Student: A tryptophan on one of the target's strands stands out at this site, ringed by binder side chains. The target is a DUF4031 domain-containing protein: MTVYVDSLMSRGWKMRGHSVKNCHMFTDGDISELHDMAEAIGMKRSWFQNKRVPHYDLREVRRNDAIKLGAVSVTNREAVLIWRKMK

The starting design is a 93-residue minibinder: QIPESELSPSEREARIQAEYRASGGPPGMVAPDSELGRVLQRVVRMLKAGKVDDAVRYLREQEVTFQPKHARAYFRKNGVSAATAAEVIRRMQ

Co-folded model of the target and the binder:
């Protein structure tokens, strides 16, 4: 069971002068493992992004909760290497 | 395209970082349960209703700023037409 979270990143979004940062949560295993983790950390299924890399977008608090429940934090490099295998 | 076996280690790393930015760090990444995420979903609803003036006013009231390419990606991901997205982005610059 391996659910990953990558680095918190800003993409130039600001609100009231404050950079907004997010990360991805994704899996290289069964998609049910991703959905189970999302539910455990309080995410709604409708927030699922069924894209080339199926994922959820997490704010920092959710990222921390996922790590506490066993998600593995990965670097940008590690994330790319995982995504390449999923093509 | 040049195979990675022909790249130096630093070139391979640069390609990985570029790939992260292009593929895995998706433009328009905003957590839906964040304050910004809620603001932007309201903006999307206004835009789909044709209320561009209202959307621009709301974004200014919320003091939201952005880089155009990330906003285009967000609006596209959320079903806003390219023409409408371009208009909102132009008015916010």
């Amino acid at each position: 069971m391996t659910v990953y979270v990558d680095s918190l990143m800003s993409r130039g979004w600001k609100m009231r002068g404050h950079s907004v940062k997010n990360c991805h949560m994704f899996t290289d295993g069964d998609i049910s493992e991703l959905h189970d983790m999302a539910e455990a950390i309080g995410m709604k299924r409708s927030w699922f992004q069924n894209k080339r890399v199926p994922h959820y977008d997490l704010r920092e608090v959710r990222r921390n909760d996922a790590i506490k429940l066993g998600a593995v934090s990965v670097t940008n490099r590690e994330a790319v290497l995982i995504w390449r295998k999923m093509k | 395209q040049i195979p990675e076996s022909e790249l130096s280690p630093s070139e391979r790393e640069a390609r990985i970082q570029a790939e992260y930015r292009a593929s895995g760090g998706p433009p328009g990444m905003v957590a839906p349960d964040s304050e910004l995420g809620r603001v932007l979903q309201r903006v999307v609803r206004m835009l789909k209703a044709g209320k561009v003036d209202d959307a621009v006013r709301y974004l200014r009231e919320q003091e939201v700023t952005f880089q155009p390419k990330h906003a285009r990606a967000y609006f596209r991901k959320n079903g806003v037409s390219a023409a409408t997205a371009a208009e909102v982005i132009r008015r916010m610059q």

Tutor: That is target W13, and binder V30, L36, L40, V64, F66, A71 and Y74 all lie against it. Every structure and outcome here is computed, so experiments would have to confirm them.

Student: Does changing the binder by Y20→F + R21→Q + L36→W favour or disfavour binding?

Tutor: It is predicted to disfavour binding. On the first helix, F20 still meets target V80 and W83, but lacks the hydroxyl that hydrogen-bonds to target D6 and N76. Q21 gives up a faint contact with target R11, while W36 keeps leucine's partners. The lost bonds are a plausible cause, though no change is isolated.

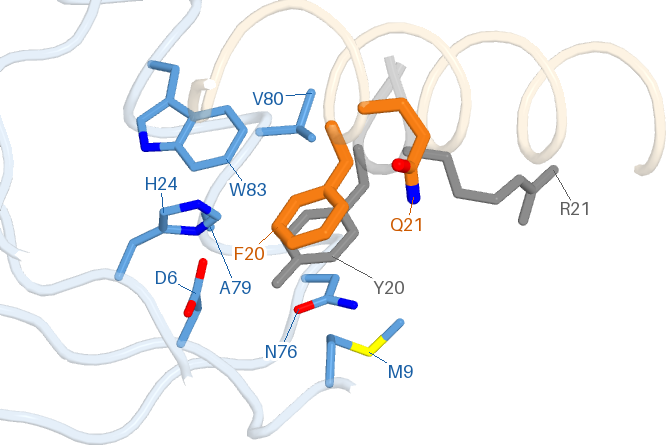
Y20→F + R21→Q, with old side chains gray, new ones orange, and target residues including D6, N76 and W83 blue. Here and below, any dashes link polar atoms that lie close in one sampled model; the discussion ignores those that don't recur across predictions.

Student: Does S23→D make the binder less effective?

Tutor: No, it is predicted to be about equally effective, so the starting design stays. D23, on the first helix, forms a salt bridge with target R52 and touches target W83. Losses elsewhere, including binder K77's bridge to target D57, may cancel the gain.

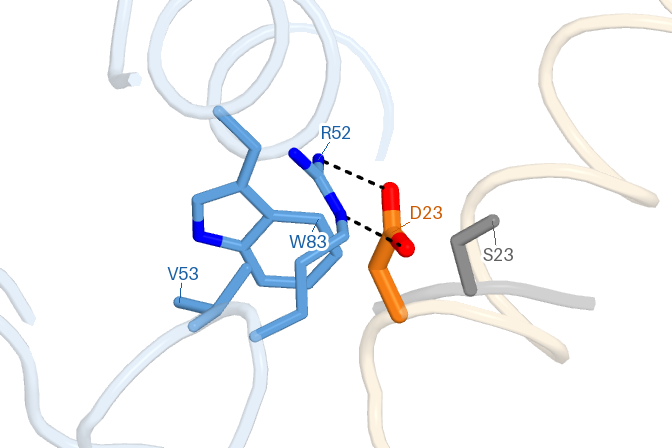
S23→D beside target R52, V53 and W83.

Student: Were the binder to carry E63→L + A71→Y, how would it fare?

Tutor: Likely worse than the running best. Loop residue 63 keeps its backbone hydrogen bond to target R16. On the fourth helix, A71 rests against target W13, whereas tyrosine finds no lasting contact. The ring may not fit there, but the lost charge at 63 could also matter.

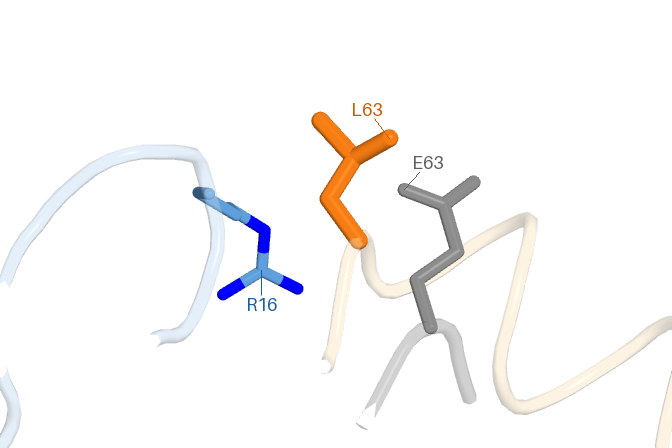
E63→L beside target R16.

Student: Is the P26→T + M29→S variant a poorer binder?

Tutor: No, it is predicted to be far better, and becomes the running best. In this loop, P26 lies against target H24, and M29 against target N22, C23, H24 and D57. Their small polar replacements only graze the target, while binder S23 gains contact with target W83. Such residues may suit this polar patch, but the contacts don't explain so large a gain.

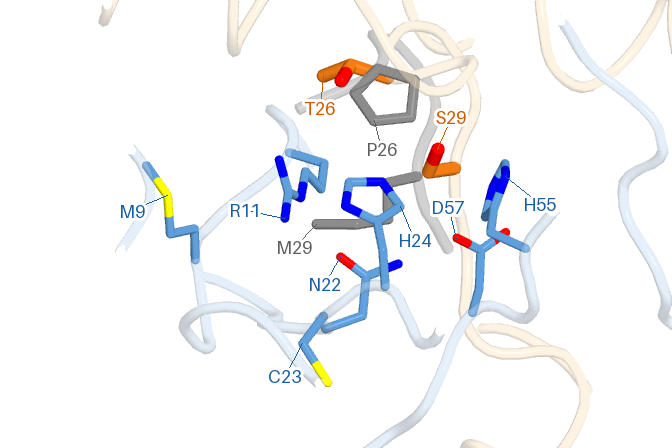
P26→T + M29→S near target N22, H24 and D57.

Student: Is binding favoured or disfavoured by L36→F + E63→D?

Tutor: Strongly disfavoured, in the prediction. F36, on the second helix, keeps target W13 and V20 and adds target M15, while D63 retains the backbone bond. Binder Q67 loses its packing against target G12. A rigid ring may fit less well than leucine, though the contacts leave the cause unclear.

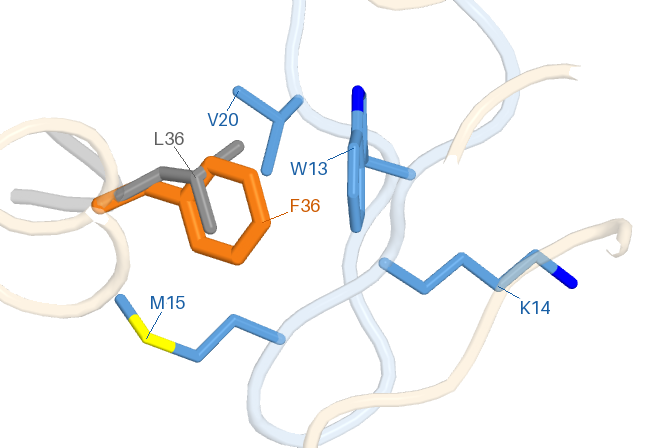
L36→F among target W13, M15 and V20.

Student: Does L40→A render the binder less effective?

Tutor: No, it is predicted to be more effective, and is carried forward. Shortening this second-helix side chain removes its contact with target W13, while binder K77 gains a hydrogen bond to target Q49. Perhaps the extra room lets the other residues settle around the tryptophan.

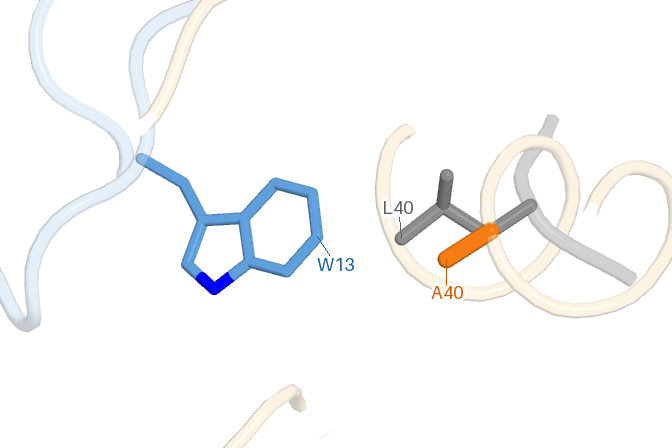
L40→A beside target W13.

Student: How would the binder fare with Y74→F?

Tutor: Likely worse than the running best. Either ring reaches target W13 from the fourth helix, though binder P32 loses touch with target M43. The hydroxyl seems to contribute something that the direct contacts don't reveal.

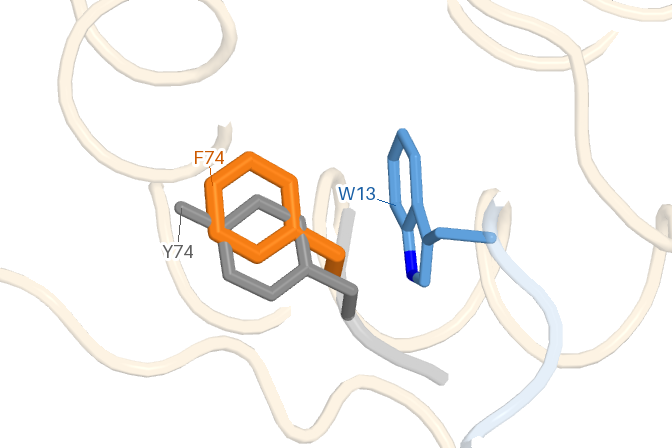
Y74→F beside target W13.

Student: Is the E4→D + E63→G variant a poorer binder?

Tutor: No, it is computed to be about equivalent, and is not kept. Where E4 has no stable partner, D4 forms a salt bridge with target R84. G63 stops packing against target R16 but preserves the backbone bond. Either both changes matter little, or they offset each other.

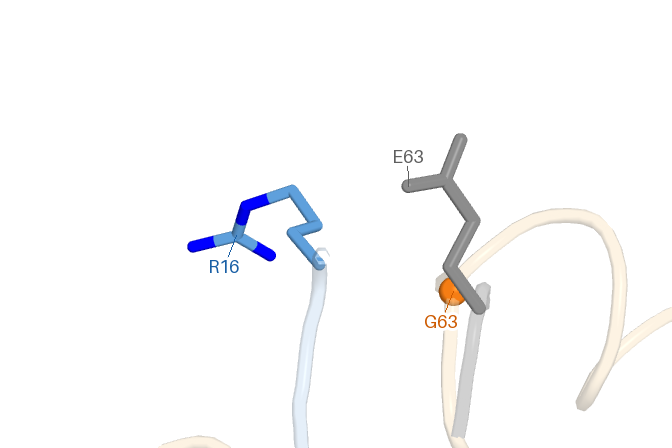
E63→G beside target R16.

Student: Does E4→D + V30→S help or hinder binding?

Tutor: It is predicted to hinder it greatly. D4 again pairs with target R84. Loop residue 30 leaves target W13 to hydrogen-bond with target Q49, and binder A31 comes away from target L58 and R59. Since D4 also appears in the neutral variant, I suspect the loss of valine as a hydrophobic anchor.

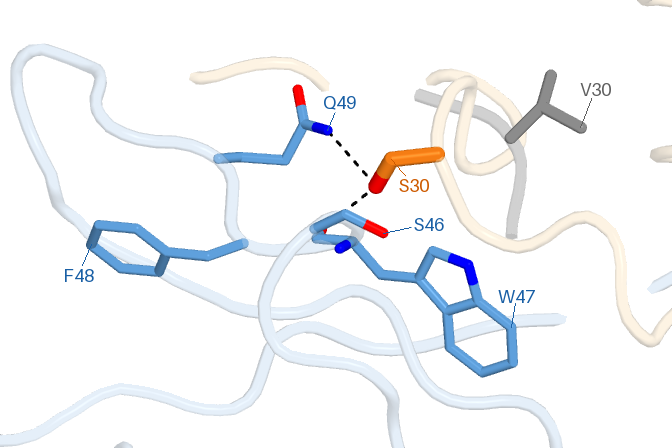
V30→S near target W47 and Q49, with the old binder laid onto the new pose.

Student: Would Q62→L + F66→L leave the binder less effective?

Tutor: Yes, far less, by the prediction. Q62, on the third helix, only brushes the target, whereas L62 gains a backbone bond to target R16. Strand residue 66 still meets target W13, but binder V30 no longer does. The aromatic ring may help organise that cluster, although either change could be responsible.

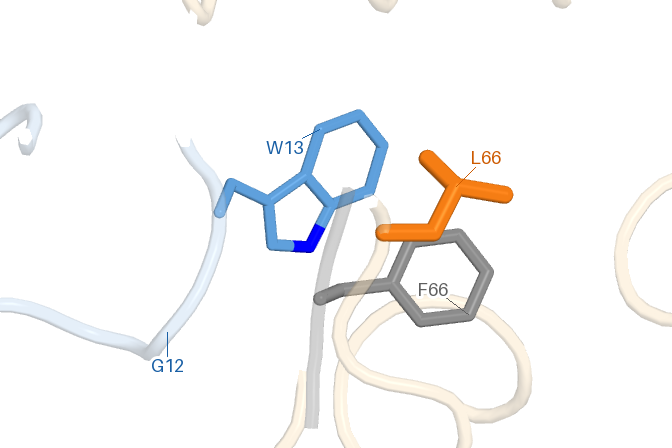
F66→L beside target G12 and W13.

Student: Were it to carry G25→I + E63→G + Q67→E, how would it compare?

Tutor: Likely better, and this becomes the running best. G25 scarcely reaches target W83, but I25 extends from its loop to target H24, V53, H55 and W83. Nearby, binder S23 gains backbone bonds to target R52 and V53. G63 and E67 keep their backbone bonds to target R16 and G12, respectively. Filling the space beside W83 is an attractive explanation, but the gain belongs to the combination.

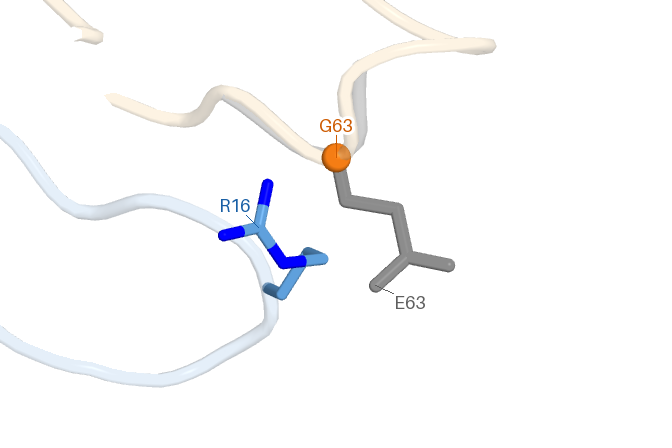
E63→G next to target R16.

Student: Is the E19→M + I25→V + E35→M variant a poorer binder?

Tutor: Yes, it is modelled as far poorer. V25 keeps isoleucine's neighbours, and the methionines, both on helices, still touch target V80 and M15. However, the salt bridges from E19 to target R84 and from E35 to target R16 disappear, which suggests that those charges matter.

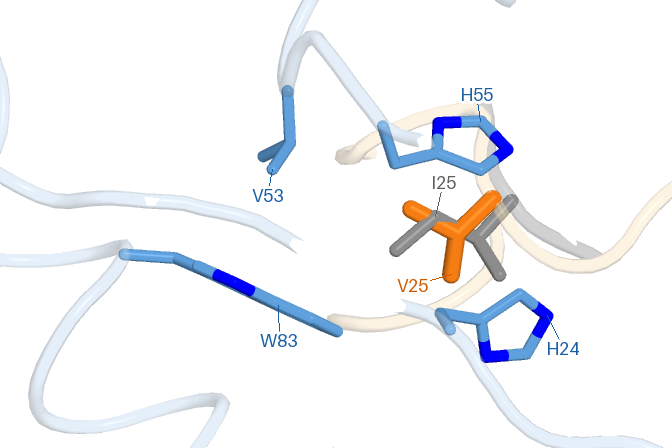
I25→V among target H24, V53, H55 and W83.

Student: What does Q62→Y + E67→D do for binding?

Tutor: It is expected to disfavour it. Y62 gains packing against target M15, and D67 holds target G12 as glutamate does. Elsewhere, binder S23 loses its backbone bonds to target R52 and V53. The local contacts offer no clear cause.

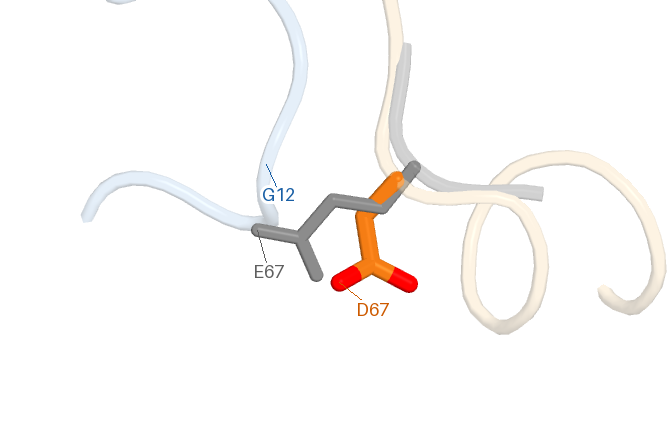
E67→D beside target G12.

Student: Does A31→I + Q62→R make the binder less effective?

Tutor: Yes, it is predicted to be much less effective. A31 sits against target L58 and R59, but the bulkier I31 moves to target W13, and binder S29 loses hydrogen bonds to target N22 and H24. R62 also brings positive charge near target R16. Loop displacement and repulsion may both contribute.

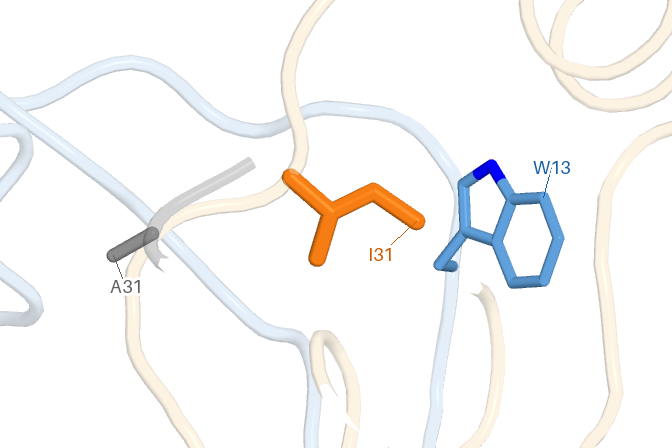
A31→I near target W13, with the old binder laid onto the new pose.

Student: How would I25→D fare against the running best?

Tutor: Likely worse. Aspartate keeps target H55 and makes a backbone hydrogen bond to target H24, but no longer nestles against target V53 and W83. As a lone change, it suggests that this spot prefers a hydrophobic side chain to a short charged one.

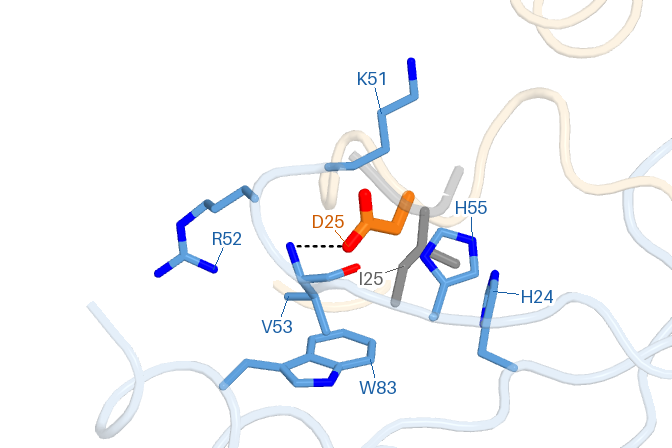
I25→D among target H24, V53, H55 and W83.

Student: Is the R15→W + Y20→Q variant a poorer binder?

Tutor: Yes, far poorer in the prediction. On the first helix, W15 trades a glancing contact with target R84 for packing against target V80 and L81. Q20 keeps only target W83, losing tyrosine's bonds to target D6 and N76. Both variants that replace Y20 fare worse, although neither isolates it.

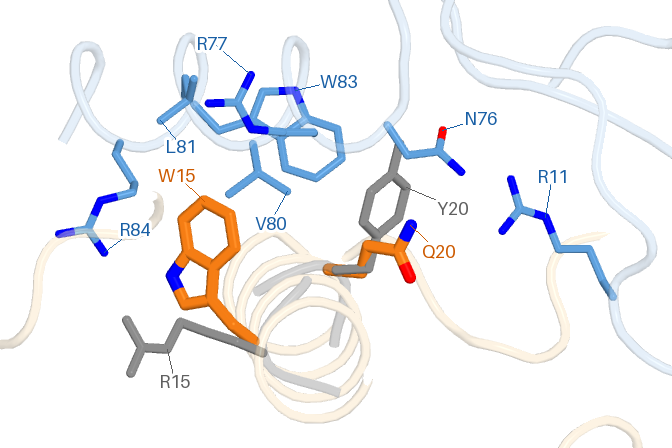
R15→W + Y20→Q near target N76, V80, L81 and W83.

Student: Which design comes out best overall?

Tutor: The one carrying G25→I + P26→T + M29→S + L40→A + E63→G + Q67→E. It is predicted to bind far better than the start, with a confidently modelled interface: QIPESELSPSEREARIQAEYRASGITPGSVAPDSELGRVAQRVVRMLKAGKVDDAVRYLREQGVTFEPKHARAYFRKNGVSAATAAEVIRRMQ

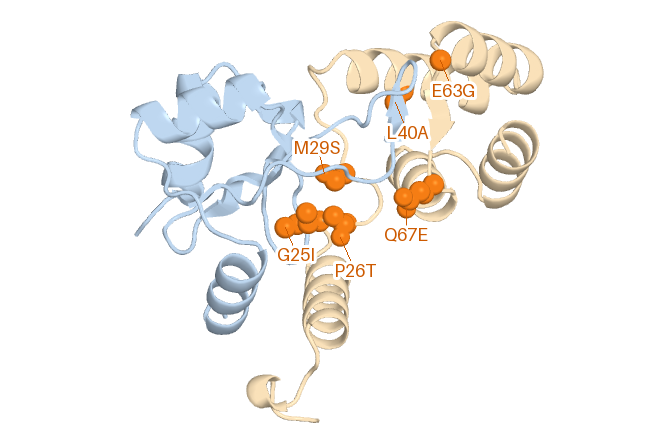
The whole final complex, with the target pale blue, the binder pale orange, and side chains that differ from the start as orange spheres.

Student: So what does this target want from a binder?

Tutor: The predictions favour a hydrophobic cradle for target W13, built from binder V30, L36, V64, F66, A71 and Y74, with alanine preferred to leucine at 40 and tyrosine to phenylalanine at 74. Alongside it, binder residues 63, 65 and 67 pair their backbones with target R16, K14 and G12, and glycine suffices at 63.

Around target W83, they favour a hydrophobic residue such as isoleucine at binder 25, and a tyrosine at 20 that both packs and hydrogen-bonds. Small residues appear to suit the binder's loop, where S29 ends up bonded to target N22, H24 and D57. Acidic side chains meet the target's arginines: binder E19 with R84, D33 with R59 and R62, and E35 with R16.

The predictions discourage aspartate at binder 25. On evidence from combined changes, they also discourage bulk at 31 or 71, aromatics at 36, serine at 30, leucine at 66, arginine at 62, and removing the charges at 19 and 35. An added contact is not enough in itself, as many variants gain one and still fare worse.